# Shaping a helical minibinder against a SPOR domain-containing protein

An isoleucine stands out from a helix of the target, a SPOR domain-containing protein, with acidic side chains beside it and a proline-bearing loop just beyond. The starting design, a 68-residue minibinder, lays its first and third helices across this patch.

Target sequence: MMVAVLMLAGCGAGEPDKPAKVQAPAVAQVAVPQWDVLVAEPKAVSDLTDRLIEHGFPSFVAVRDGKERVLLGPFNSRAEAEEKRAQLAMKMSYAASVVDHPQ

Starting binder: SFSEEEEALVQEAMKAIRRIRKLPFSEKDRPIEETLKTIEERRARGGFSPDASRILQLAARRLREAAQ

All structures and changes in binding here come from computation, not from experiments. Each round edits the template, meaning the best design so far, and its edits are carried forward only if the variant outranks that template.

## The face over the target helix and its surroundings

Round 1 combines M14F and R62K, and predicted affinity falls sharply. In the template, binder M14 lies against target D50, I53 and E54, while binder R62 hydrogen-bonds to S46, rests on T49 and I53, and forms a salt bridge with D50. The variant has no reliable pose. A rigid ring may fit poorly where methionine bends, but the two effects cannot be separated.

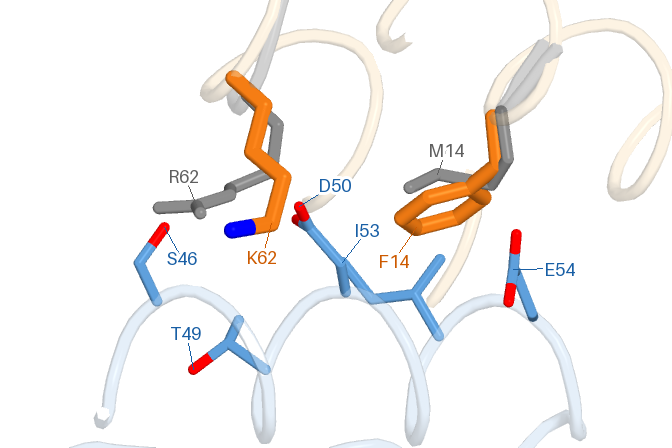
M14F and R62K laid onto the earlier pose near target S46, D50 and I53, with old side chains gray, new ones orange and target residues blue. In every panel, a dashed line is a polar contact in that particular model; the text counts only contacts that most of the models share.

Round 2 makes G47N, which ranks worse. Neither residue keeps a steady contact with the target from this binder loop, so contacts do not explain the loss. Glycine may allow a backbone turn that asparagine adopts less easily.

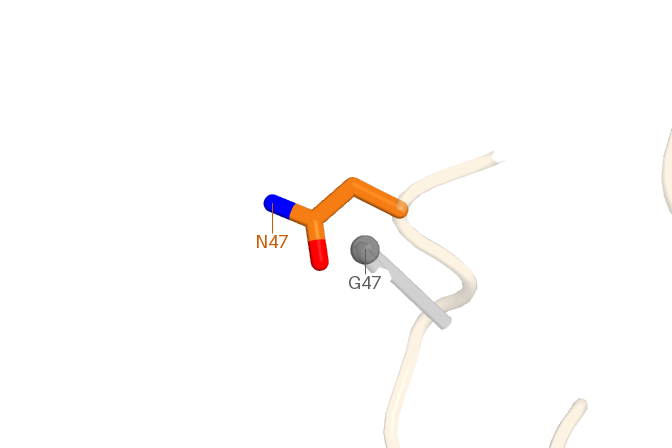
G47N, with no target residue near enough to draw.

In round 3, R54H with L58E is predicted to destabilize the complex severely. On the binder's third helix, R54 leans on target P58, and L58 covers both I53 and P58. No dependable placement emerges for the variant. Putting a carboxylate against those nonpolar side chains is a plausible cost, though the shorter histidine could also contribute.

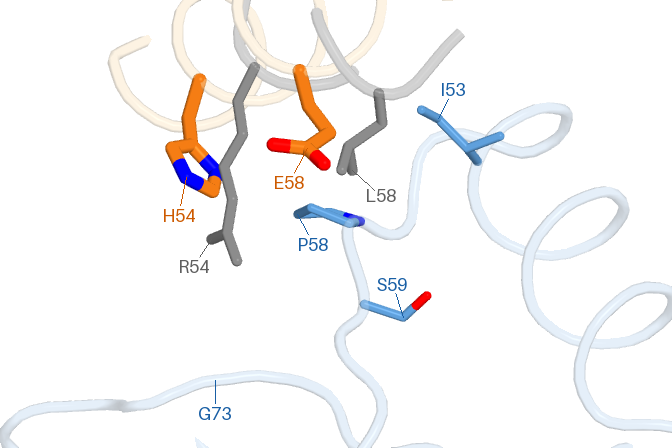
R54H and L58E near target I53, P58, S59 and G73.

Round 4 pairs V10I with R18P, and the modelled interaction gets much weaker. Binder V10 touches target I53, and binder R18 forms a salt bridge with E54; where their replacements sit is uncertain. Proline removes the positive charge and tends to disrupt a helix, making it the likelier culprit.

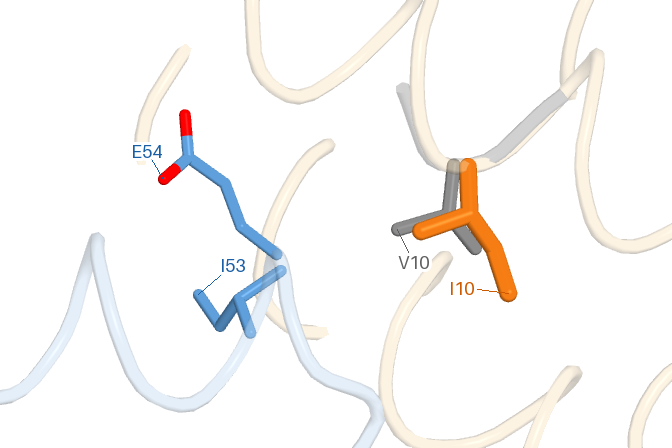
V10I laid onto the earlier pose beside target I53 and E54.

M14I and R54A, tried in round 5, rank far worse. Isoleucine is branched close to the backbone and may not follow methionine's path across target D50, I53 and E54, while alanine offers little to lay against P58. Without a trustworthy pose, either could be responsible.

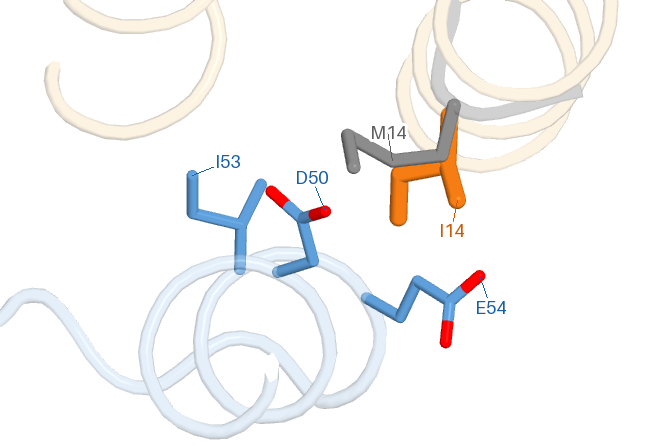
M14I laid onto the earlier pose near target D50, I53 and E54.

Round 6 makes M14R alone, which is predicted to be highly damaging. Arginine might seem a natural partner for target D50 and E54, yet the variant has no convincing pose. Methionine also covers I53, so I infer that this spot suits a flexible, uncharged chain better than a bulky charged group.

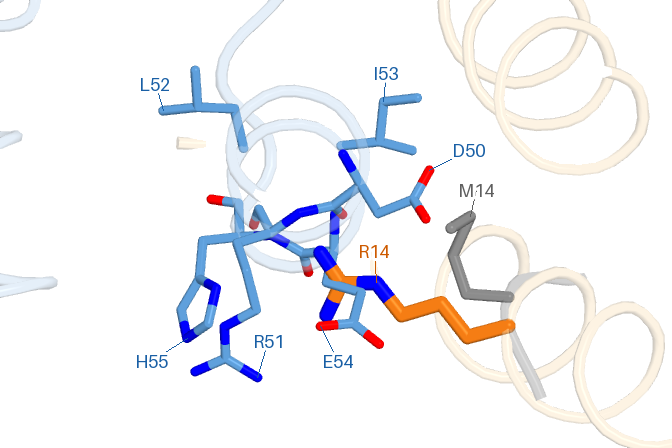
M14R laid onto the earlier pose beside the target stretch from D50 to H55.

## The target loop and the neighboring helix

With R18K and I55L in round 7, predicted affinity rises sharply, and this variant becomes the template. Binder K18 keeps the salt bridge to target E54, although it sits near the like charge of target R51. On the third helix, L55 meets the same residues as I55 did: target I53, G56, F57 and P58.

Elsewhere, binder D51 now touches P58, while binder R62 loses its hydrogen bond to the S46 backbone and its packing on T49 and I53. Leucine favors helices and may settle more comfortably against the loop, but neither edit is tested alone, and the contacts hardly account for so large a gain.

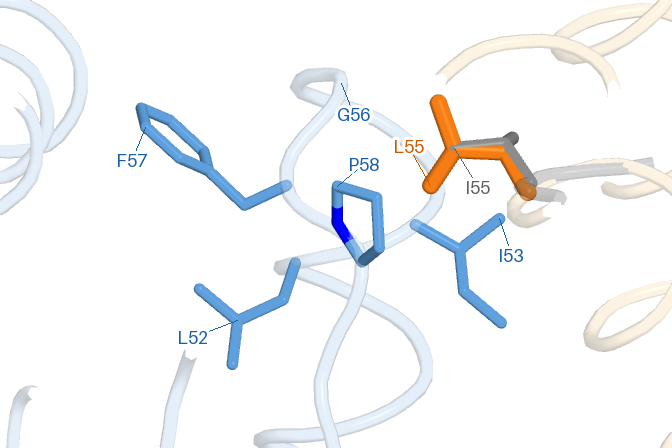
I55L against target L52, I53, G56, F57 and P58.

Round 8 brings M14L and L58Y, and the design ranks far worse, with no settled pose. Binder M14 and L58 both pack on target I53. Both replacements remain largely hydrophobic, so shape may be the issue: leucine is shorter and more branched than methionine, and tyrosine may crowd the space between I53 and P58.

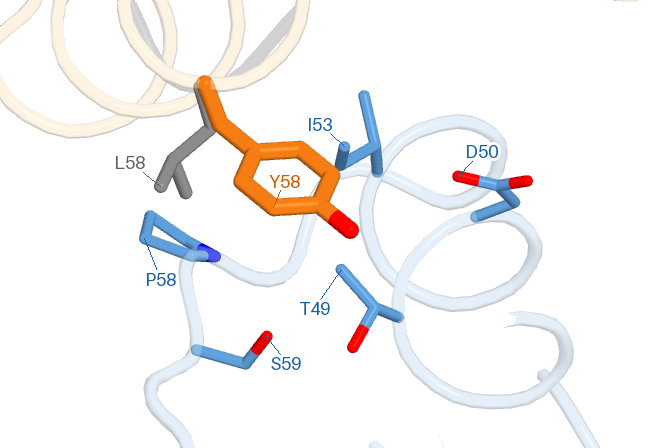
L58Y laid onto the earlier pose near target T49, I53 and P58.

The modelled interaction gets far weaker in round 9, with L58V and R62N. The variant cannot be placed reliably, but both side chains are shorter. Valine may fall short of target I53 and P58, and asparagine lacks the charge that binder R62 uses to pair with D50.

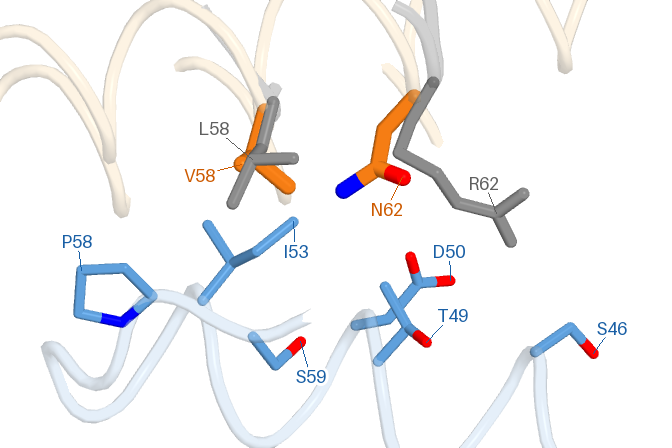
L58V and R62N laid onto the earlier pose near target S46, D50, I53 and P58.

Round 10 tries R54E with R62I, a combination predicted to destabilize the complex heavily. In this template, binder R54 rests on target P58 and hydrogen-bonds to the G73 backbone, while R62 touches S46 and pairs with D50. The new pose is unresolved, but glutamate cannot ordinarily donate that hydrogen bond and isoleucine cannot form a salt bridge.

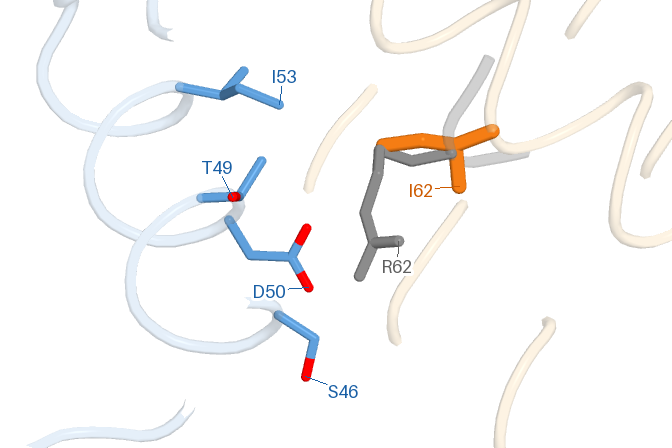
R62I laid onto the earlier pose near target S46, T49, D50 and I53.

Q11R and R54K come together in round 11, and predicted affinity falls. Binder Q11 hydrogen-bonds to the backbone of target E54, whereas R11 finds no steady partner. Binder K54 still rests on P58 but loses arginine's bond to G73. R62 regains its bond to the S46 backbone, which apparently does not make up for these losses.

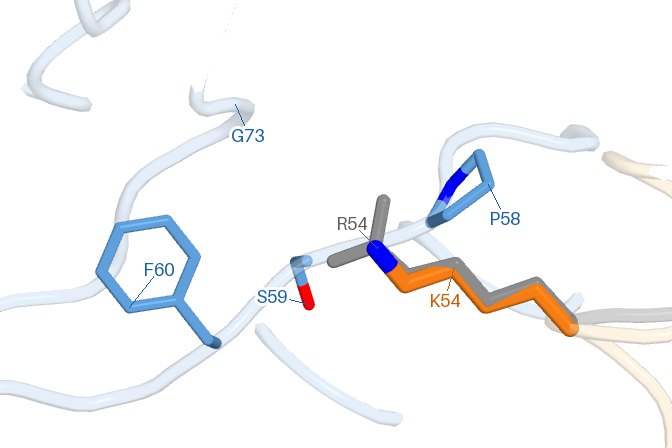
R54K near target P58, S59, F60 and G73.

## Around the isoleucine and the acidic rim

Round 12 makes V10I alone, and it is predicted to be advantageous, so it joins the template. Valine packs on target I53, while the larger isoleucine only grazes it, so contacts do not explain the gain. Better packing within the binder is one possibility. The result also points toward R18P as the trouble in round 4, although the template has changed since.

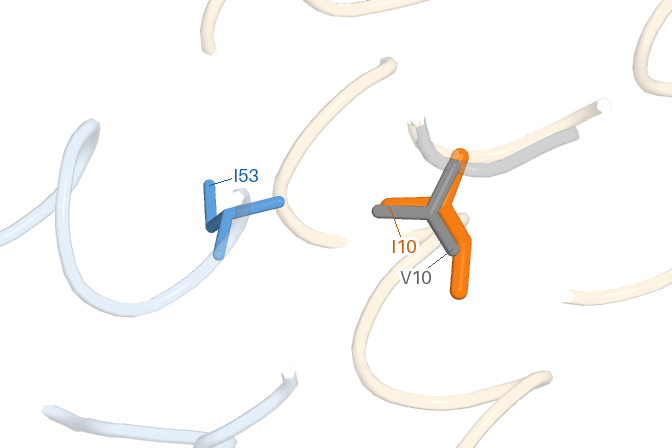
V10I beside target I53.

In round 13, K28R and R62K rank better, and both are kept. Position 28, on the binder's second helix, has no steady target contact before or after. Binder K62 keeps the salt bridge to target D50, hydrogen-bonds to T49 and the S46 backbone, and packs along T49, D50 and I53.

Lysine's compact tip may fit this polar corner while its carbon chain covers the neighboring surface. That makes R62K the likelier contributor, though it is not isolated. It also casts suspicion on M14F in round 1, again in a different template.

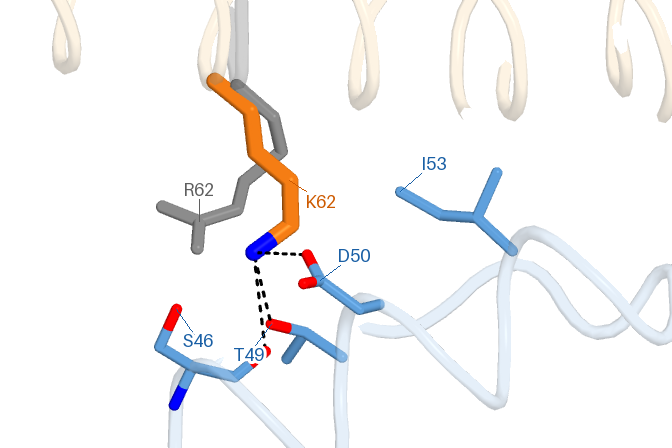
R62K among target S46, T49, D50 and I53.

Round 14 introduces F2N and K62H, and predicted affinity drops steeply, leaving no credible pose. Binder F2, near the start of the chain, lies on target G56, and asparagine gives up that aromatic cover. Histidine is shorter than lysine and mostly neutral, so it probably cannot reproduce the links to S46, T49 and D50.

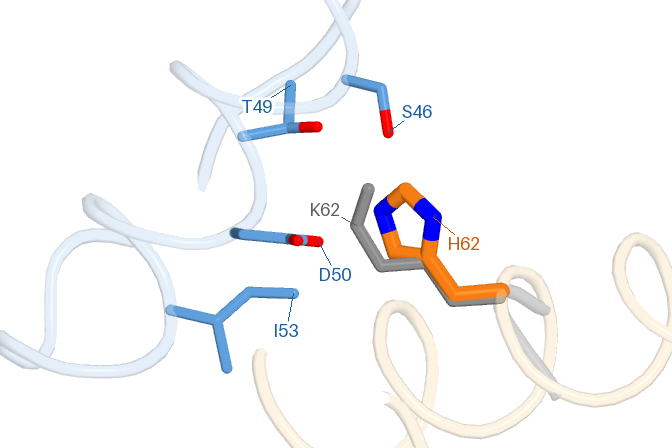
K62H laid onto the earlier pose near target S46, T49, D50 and I53.

L55A with K62V, in round 15, is predicted to be very damaging. The variant's placement is uncertain. Alanine would likely leave a gap where binder L55 meets target I53 and the G56 to P58 loop, and valine has neither the charge for D50 nor a side-chain hydrogen-bond donor.

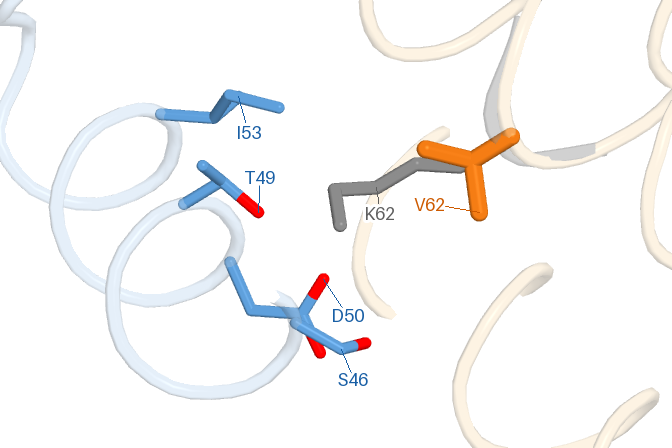
K62V laid onto the earlier pose near target S46, T49, D50 and I53.

Round 16 makes the single edit R21A, and the modelled interaction gets much weaker. Binder R21 forms a salt bridge with target D50 from the first helix, and with alanine there, no reliable pose is found. K62 is still available, which suggests that D50 is best met by positive charge from both helices.

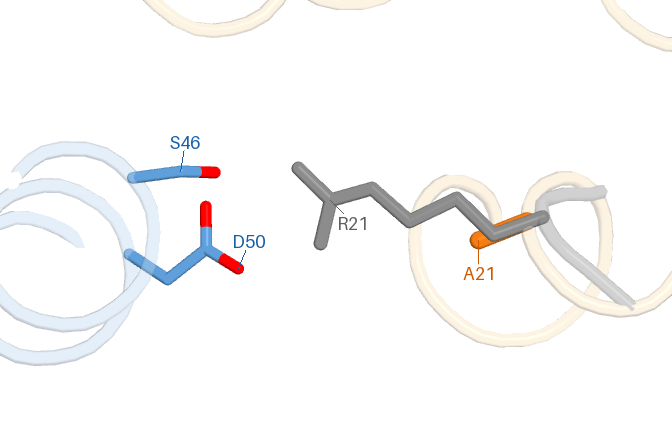
R21A laid onto the earlier pose near target S46 and D50.

Round 17 combines M14L and L55K, which rank far worse and give no dependable pose. Leucine again replaces the methionine lying across target D50, I53 and E54, while lysine brings a charge to the largely nonpolar contact with I53, G56, F57 and P58. Either could disturb the packing.

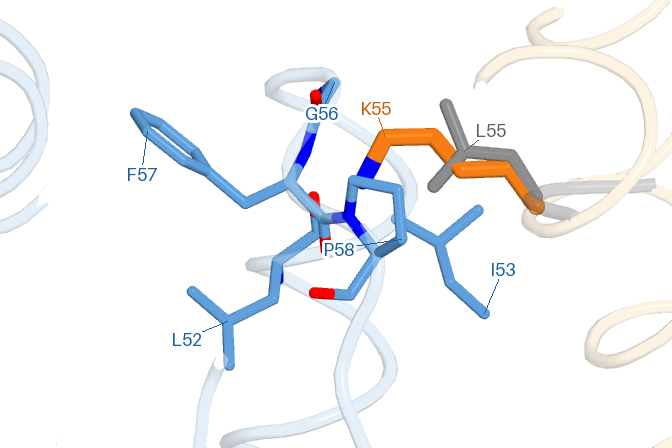
L55K laid onto the earlier pose near target I53, G56, F57 and P58.

## What this target wants from a binder

The best design is the template from round 13, carrying V10I, R18K, K28R, I55L and R62K. It ranks far better than the start, and its interface is predicted with confidence.

Final binder: SFSEEEEALIQEAMKAIKRIRKLPFSERDRPIEETLKTIEERRARGGFSPDASRLLQLAARKLREAAQ

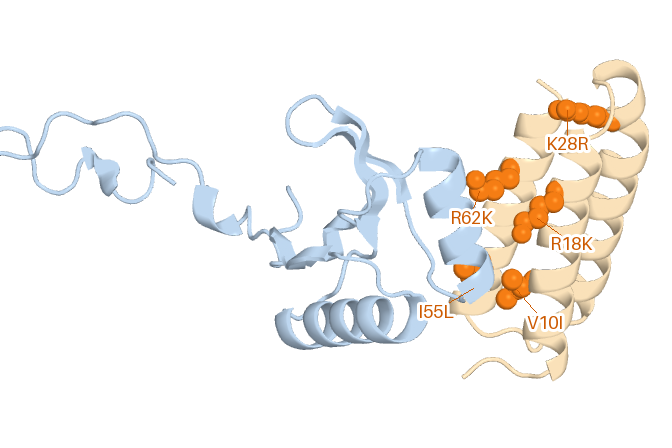
The whole final complex, with the target pale blue, the binder pale orange and side chains that differ from the start as orange spheres.

The predictions favor a nonpolar center over target I53 and the loop through P58, supplied by binder M14, L55 and L58. Every variant replacing M14 or L58 ranks far worse, though only M14R is tested alone. Binder F2 covers target G56, D51 and R54 flank P58, and isoleucine is preferred to valine at position 10.

Around that center, the predictions favor long, positively charged side chains: binder R21 and K62 for target D50, and K18 for E54, with Q11 bonding to the E54 backbone. On this evidence, much of it from paired edits, avoid charges or large changes of size in the center, short or neutral residues at binder positions 21 and 62, proline within the first helix, and asparagine in place of the loop glycine G47.